The starting design is a 118-residue nanobody modelled against the UPF0250 protein DEO41_00825 from Betaproteobacteria. Every structure and binding effect described here comes from computation, and none has been measured in a laboratory.

Target: MDSPQTQKTEGIEYPISFPIKVIGHSTPQFEEDVLKILRKHAPDVDDHEVTTSMSNNKTYVSLTCTFCAESLSHLETIYAELKASPSVSIVL

Starting design: QVQLVEYGGGSVQAGGYLRLSCVASGSIFSLFSMGWYRQAPGKERELVASILITSFTGYADSVKGRFTISRDNAKNTVYLQMNSLKPEDTAVYYCAARDISNPDFGYWGQGTQVTVSS

Structure prediction before any mutation:
Amino acid sequence: MDSPQTQKTEGIEYPISFPIKVIGHSTPQFEEDVLKILRKHAPDVDDHEVTTSMSNNKTYVSLTCTFCAESLSHLETIYAELKASPSVSIVL
Amino acid sequence: QVQLVEYGGGSVQAGGYLRLSCVASGSIFSLFSMGWYRQAPGKERELVASILITSFTGYADSVKGRFTISRDNAKNTVYLQMNSLKPEDTAVYYCAARDISNPDFGYWGQGTQVTVSS
């Protein structure tokens, strides 16, 4: 059965160094909650950067870091747990 | 490199709906996370909705339950369905794209005006 499976470079090639940005409201637990999730699934997570910003008169905190993503399902697991965390508003 | 063009802006009465689209060209679209931002006069540009390479979506609190982001990778297009529009949604809406290697959105469209009259 011939199908045009000339695939190949159309997607992400894993493993890949993946920068993730996690945004939440300014709370004392934000950084710790996010890092626990990231380290659980990517114990080799690199340095991280925490910044603050203002939008609609609210202060937001973001955490940016890089980890080795092993597969799409690895990314999906991390995103799902972050999205479920009450400390997290948006994951990018 | 990716180029982004927004469509579908316009004027509508409060309670109405609009659907925005953003057509991307130049690069493999499926490798980009996409977002919609908006900027009202005198305000900072704010993230409205995002859809990631994993297809996970995110929404600003002010639009949750009213706006839906989606993407069609075959058409290199991202959409924003805007329901139950309020005058506070009046803004220029920008499509944005994030390269997988960059934590921030680096590619931006020229914007499309949405005006919601009371």

Residues are numbered sequentially along each chain, without an antibody numbering scheme. The binder's CDR2 lies against a target helix running through L72, L75, E76, Y79, A80 and K83. CDR3 meets the target's strand residues I16, F18, P19 and K21, while CDR1 rests on its G11 and I12. Framework L47 reaches the target's I90 and C-terminal L92. Each mutant carries one or more swaps in the binder and is compared with the running best, initially the starting design.

## Mutant 1: D104S

Q: D104 in CDR3 forms a salt bridge with the target's K21. Does D104S bind better or worse than the running best?

A: Worse; predicted binding drops, and the mutant cannot be placed reliably on the target. Serine is short and neutral, so losing the charge pair is the likely cause.

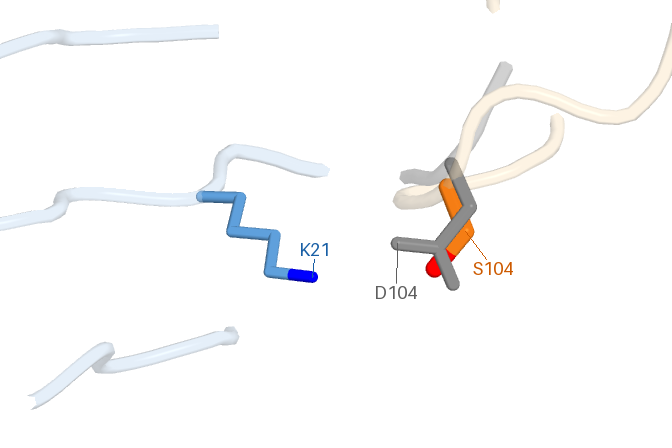
D104S beside the target's K21, with the old side chain gray, the new one orange and target residues blue. In every panel, a dashed line is a polar contact in that particular model; some don't hold up in repeat predictions, and the text doesn't count them.

## Mutant 2: S30D

Q: S30 in CDR1 only grazes the target's E10. Is binding preserved in S30D?

A: No, it is predicted to fall, and no dependable pose emerges. Aspartate brings a negative charge near a glutamate, and the two may repel.

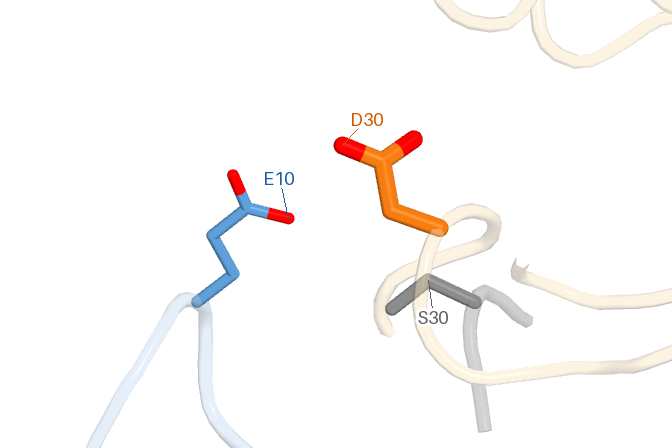
S30D near the target's E10.

## Mutant 3: S50V and I53K

Q: In CDR2, S50 brushes the target's I90, V91 and L92, and I53 packs against its I12 and F18. With S50V and I53K, which way would binding move?

A: Upward, by prediction, and this becomes the running best. V50 packs against the target's L92, while K53 keeps I12 but releases F18. The binder's F32 now meets the target's F18, L75 and Y79, although binder L31 loses G11 and I12 and binder L52 loses L92. Better burial of nonpolar surface may explain the gain, but neither swap can be credited alone.

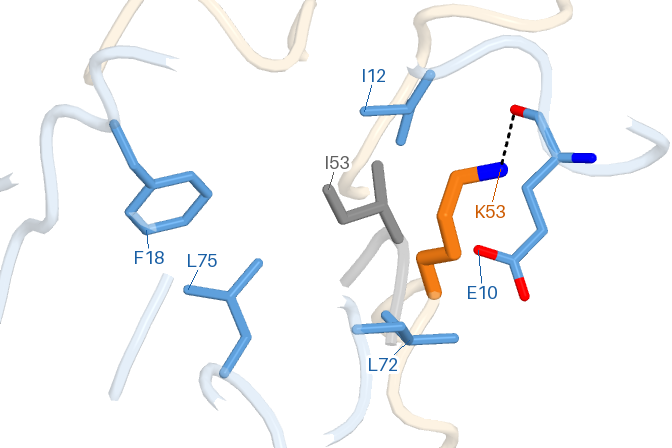
I53K with the target's E10, I12, F18, L72 and L75.

## Mutant 4: F32P

Q: F32 in CDR1 sits against the target's F18, L75 and Y79. What is the likely effect of F32P?

A: A large predicted loss, with no trustworthy pose. Proline removes the aromatic ring and constrains the backbone, and either could undo the fit.

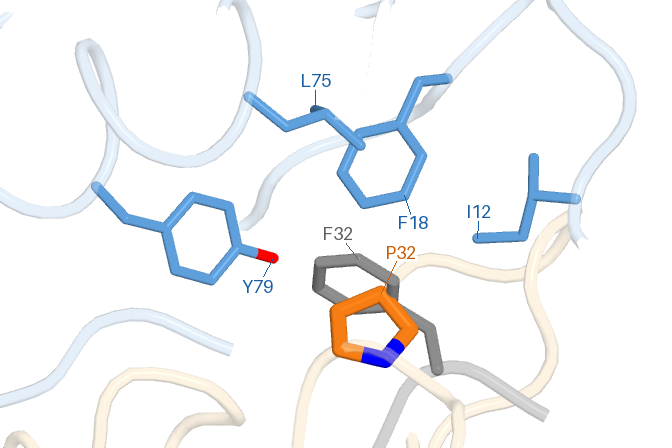
F32P with the target's I12, F18, L75 and Y79.

## Mutant 5: S101I

Q: S101 in CDR3 lightly touches the target's P19. How does S101I change affinity?

A: It lowers predicted affinity sharply and leaves the pose uncertain. So light a contact does not explain the drop, though a bulky, branched side chain may crowd the target's strand or distort CDR3.

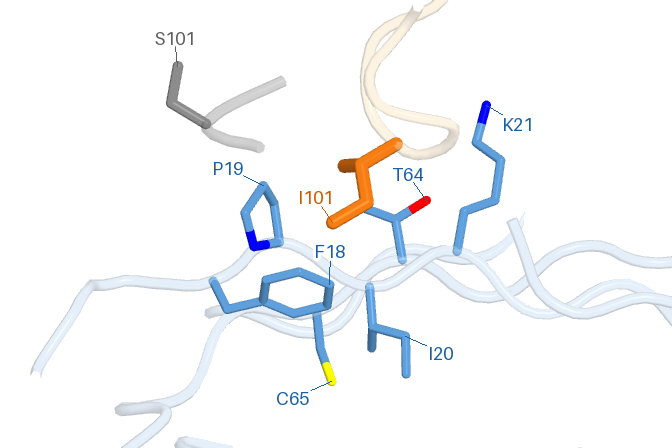
S101I laid onto the earlier design's pose, with the target's F18, P19, I20, K21, T64 and C65.

## Mutant 6: Y59Q and I100L

Q: Y59 in CDR2 skims the target's I90, and I100 in CDR3 packs against its I12, I16 and F18. Is the Y59Q, I100L mutant better or worse than the running best?

A: Worse, in the model. Q59 still skims I90, while L100 holds I12 and I16 but loses F18. Leucine's different branching may fit less well, though Y59Q could also contribute.

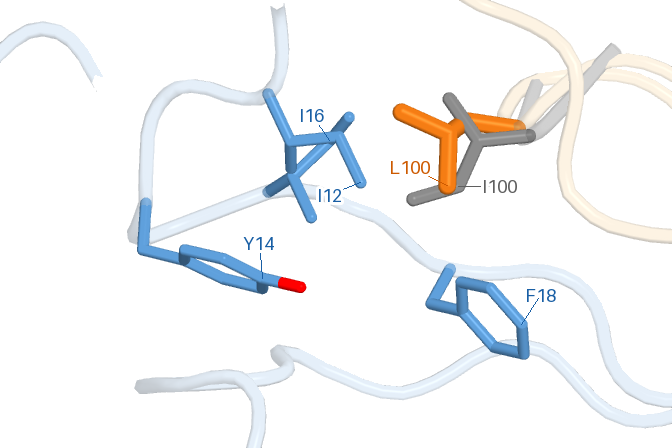
I100L with the target's I12, Y14, I16 and F18.

## Mutant 7: F29Y and F32V

Q: In CDR1, F29 rests on the target's E10, and F32 on its F18, L75 and Y79. Does binding survive F29Y with F32V intact?

A: No, computed binding is reduced. Y29 adds the target's G11 to its E10 contact, but V32 reaches only F18. Losing touch with the helix at L75 and Y79 is the likelier cost, although the swaps are not separated.

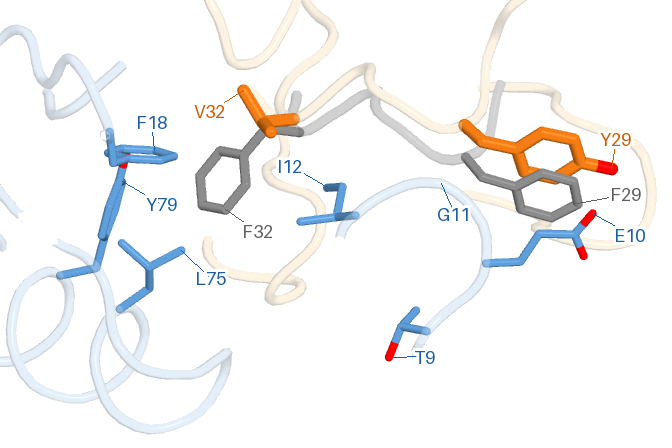
F29Y and F32V with the target's T9, E10, G11, I12, F18, L75 and Y79.

## Mutant 8: R98H and P103I

Q: In CDR3, R98 hydrogen-bonds to the backbone of the target's P19, and P103 packs against its P19 and T64. Where would R98H and P103I take binding?

A: Steeply downward, the model predicts, and it finds no convincing pose. Histidine lacks arginine's reach, and isoleucine lacks the ring that stiffens the loop. Either change could be responsible.

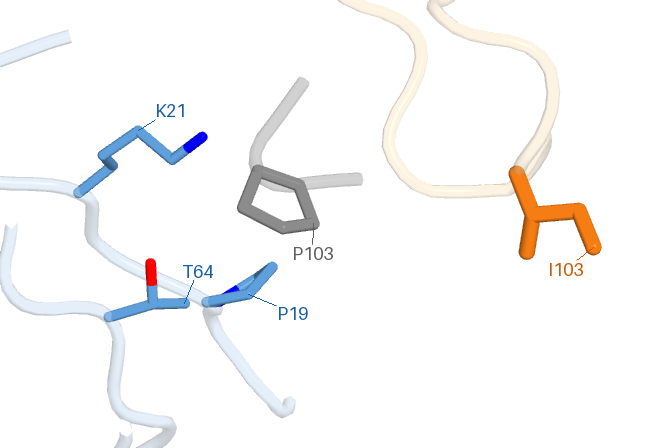
P103I laid onto the earlier design's pose, with the target's P19, K21 and T64.

## Mutant 9: I100T

Q: I100 contacts the target's I12, I16 and F18. What should we expect from I100T?

A: No real change in predicted binding, so the running best stays. T100 keeps I12 and F18 but loses I16, and the binder's E44 gains a hydrogen bond to the target's N56. Threonine branches at the same carbon as isoleucine, which may preserve enough of the fit.

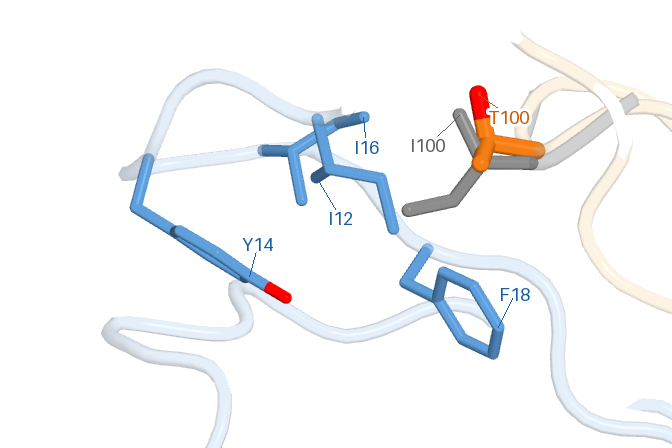
I100T with the target's I12, Y14, I16 and F18.

## Mutant 10: S33P and K53I

Q: S33 in CDR1 makes glancing contact with the target's L92, and K53 lies against its I12. What do S33P and K53I do to affinity?

A: They are predicted to lower it greatly, and the pose is unresolved. Proline may bend the backbone next to the binder's F32, while restoring I53 may disturb the same neighborhood. Their shares are unknown.

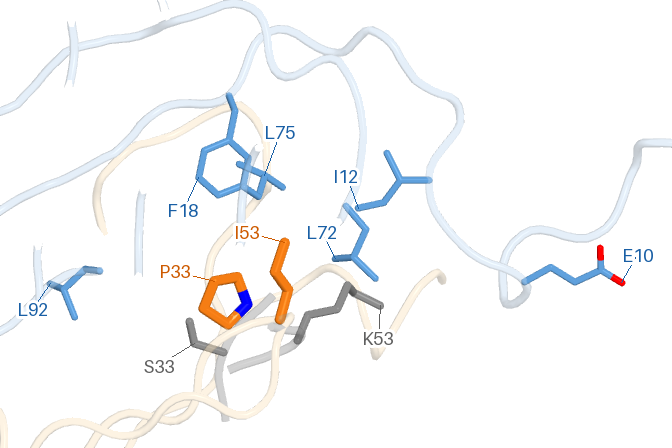
K53I and S33P with the target's E10, I12, F18, L72, L75 and L92.

## Mutant 11: F32V and R98Y

Q: F32 touches the target's F18, L75 and Y79, and R98 bonds to its P19 backbone. Does F32V with R98Y bind better or worse?

A: Far worse, by prediction, with no reliable placement. F32V does less harm when paired with F29Y, which suggests that replacing the arginine adds damage, perhaps by breaking its hydrogen bond.

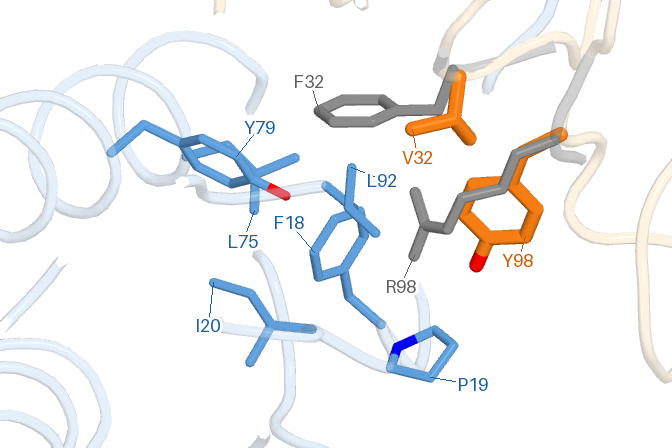
R98Y and F32V laid onto the earlier design's pose, with the target's F18, P19, I20, L75, Y79 and L92.

## Mutant 12: T54A

Q: T54 in CDR2 packs against L72 and E76 on the target's helix. Is binding maintained in T54A?

A: No, modelled binding declines. A54 touches only E76, and the binder's F105 loses the target's L92. Alanine is probably too small to cover this stretch of helix.

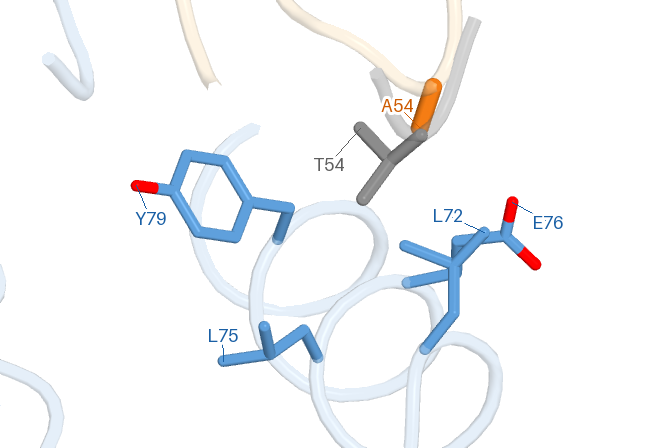
T54A with the target's L72, L75, E76 and Y79.

## Mutant 13: F32L

Q: F32 presses its ring against the target's F18, L75 and Y79. If the running best acquires F32L, which way does binding go?

A: Far downward in the prediction, without a credible pose. Leucine is also hydrophobic, so the site appears to need the flat aromatic ring. Size alone does not order the results, since the smaller valine fares less badly alongside F29Y.

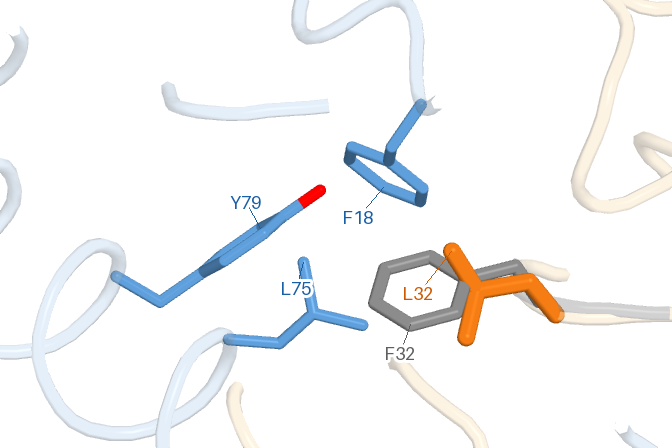
F32L with the target's F18, L75 and Y79.

## Mutant 14: L52I

Q: L52 in CDR2 leans on the target's Y79. What is the likely effect of L52I?

A: A predicted gain, making this the running best. I52 leans on the same Y79, so the contacts do not explain the improvement. Isoleucine's branching close to the backbone may help steady CDR2.

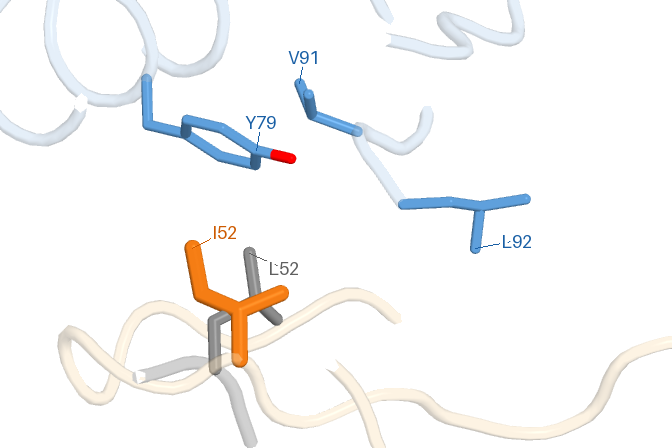
L52I with the target's Y79, V91 and L92.

## Mutant 15: F56W and I100L

Q: F56 in CDR2 covers the target's E76, Y79 and A80, and I100 meets its I12, I16 and F18. How do F56W and I100L affect affinity?

A: Computed affinity falls a long way. L100 keeps the same partners, whereas W56 shifts to A80 and K83, leaving E76 and Y79. The larger ring may not fit phenylalanine's place on the helix, though I100L could share the blame.

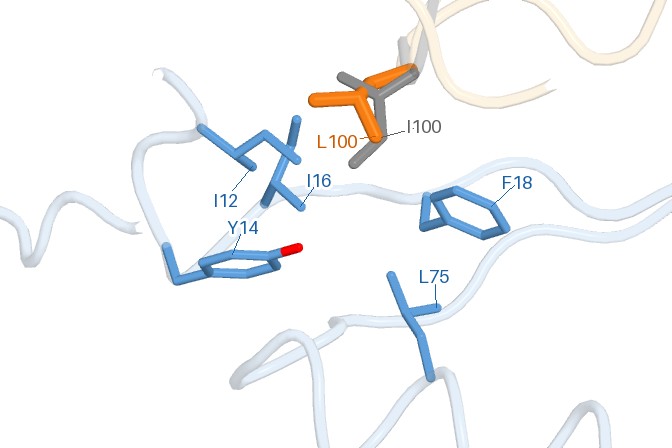
I100L with the target's I12, Y14, I16, F18 and L75.

## Mutant 16: T54I and S55G

Q: T54 touches the target's L72 and E76, while its CDR2 neighbor S55 has no lasting target contact. Is T54I with S55G better or worse than the running best?

A: Better; predicted binding improves, and both swaps are carried forward. I54 spans the target's L72, L75, E76 and Y79, and the binder's I52 gains L92. The larger nonpolar side chain plausibly fills the helix surface. G55 stays off the target but may ease the loop's turn, so the credit cannot be divided.

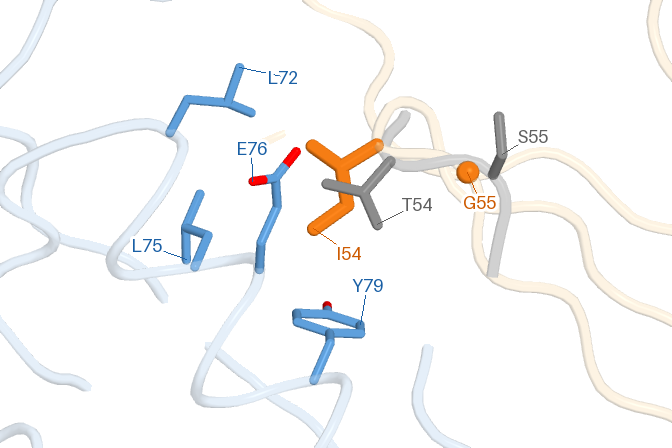
T54I and S55G with the target's L72, L75, E76 and Y79.

## Mutant 17: K53I and I100L

Q: K53 now lies along the target's E10 and hydrogen-bonds to its backbone, and I100 touches its I12, I16 and F18. Is binding preserved with K53I and I100L?

A: No, it is expected to weaken. I53 merely grazes the target's K8, L100 loses I16, and the binder's F32 loses L75. Isoleucine cannot make lysine's side-chain hydrogen bond, which may add to the cost of looser packing.

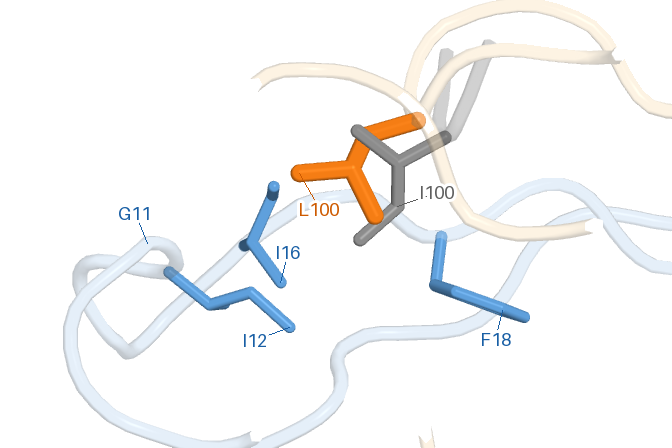
I100L with the target's G11, I12, I16 and F18.

## Mutant 18: I54N and I100L

Q: I54 spans the target's L72, L75, E76 and Y79, and I100 sits on its I12, I16 and F18. Which direction would I54N with I100L move binding?

A: Strongly downward, according to the model. L100 retains its partners, but N54 holds only E76. A polar amide probably suits this largely hydrophobic patch poorly.

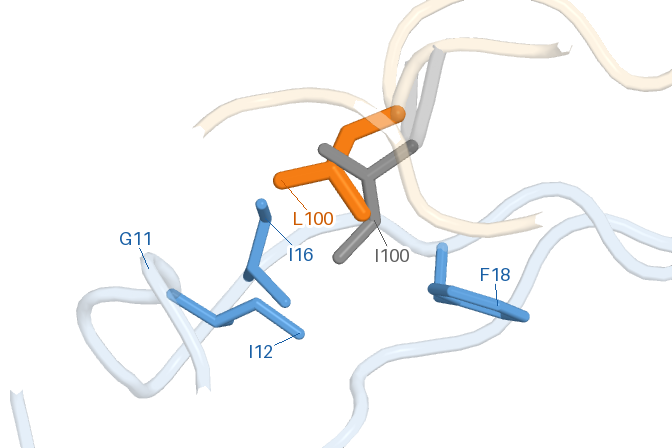
I100L with the target's G11, I12, I16 and F18.

## Mutant 19: I54N and N102R

Q: I54 covers the target's L72, L75, E76 and Y79, while N102 in CDR3 just brushes its P19. What is the likely effect of I54N with N102R?

A: A large loss in predicted binding. N54 again holds only E76, and R102 still just brushes P19. The pose shifts, and the binder's I52 loses the target's L92. Both I54N mutants fare far worse with different companion swaps, which points to position 54 without isolating it.

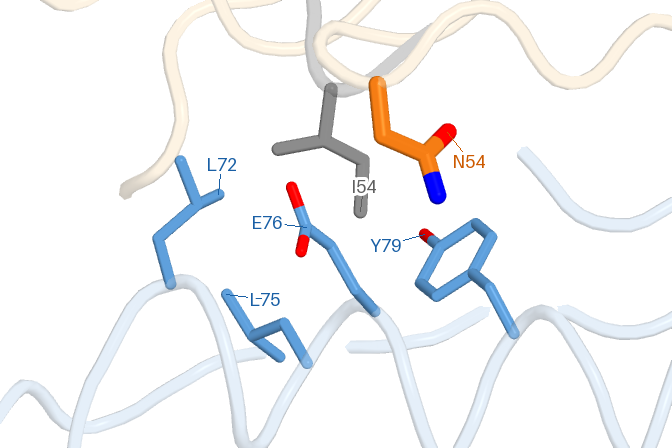
I54N with the target's L72, L75, E76 and Y79.

## The resulting design

The overall best is mutant 16, carrying S50V, L52I, I53K, T54I and S55G, all in CDR2. It is predicted to bind far better than the starting design, and its interface is modelled with confidence.

Final design: QVQLVEYGGGSVQAGGYLRLSCVASGSIFSLFSMGWYRQAPGKERELVAVIIKIGFTGYADSVKGRFTISRDNAKNTVYLQMNSLKPEDTAVYYCAARDISNPDFGYWGQGTQVTVSS

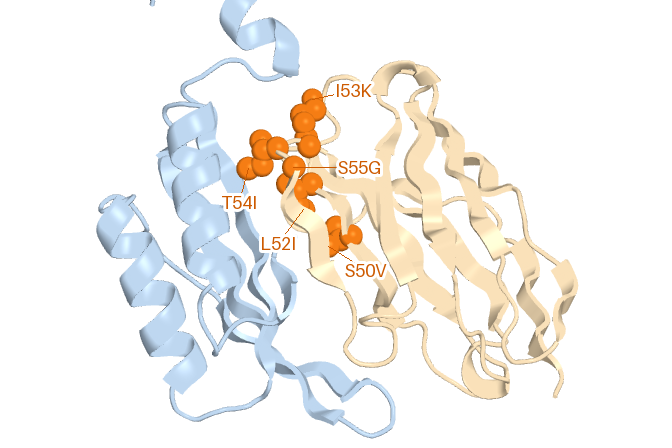
The whole final complex, with the target pale blue, the binder pale orange and side chains that differ from the start as orange spheres.

## What this target wants

The predictions favor close nonpolar packing on the target's helix and the neighboring F18 and L92. On the binder, that means phenylalanine at 32 and isoleucine at 52. They also favor V50, I54 and F56, though each is tested only alongside another swap. I100 covers the target's I12, I16 and F18, and threonine serves about as well. Every mutant with leucine there ranks lower, always with a second swap.

Around this core, the favored design keeps polar links: binder K53 to the backbone of the target's E10, R98 to the backbone of its P19 and L92, and D104 to its K21. Binder T57 bonds to the target's K83, E46 to its S55 and D61 to its H25 and K58, though no mutant tests these positions.

The predictions argue against a non-aromatic residue at binder position 32, alanine or asparagine at 54, an acid at 30, isoleucine at 101 and losing the charge at 104. On the weaker evidence of paired swaps, they also disfavor proline at 33, tryptophan at 56 and replacing R98 or P103.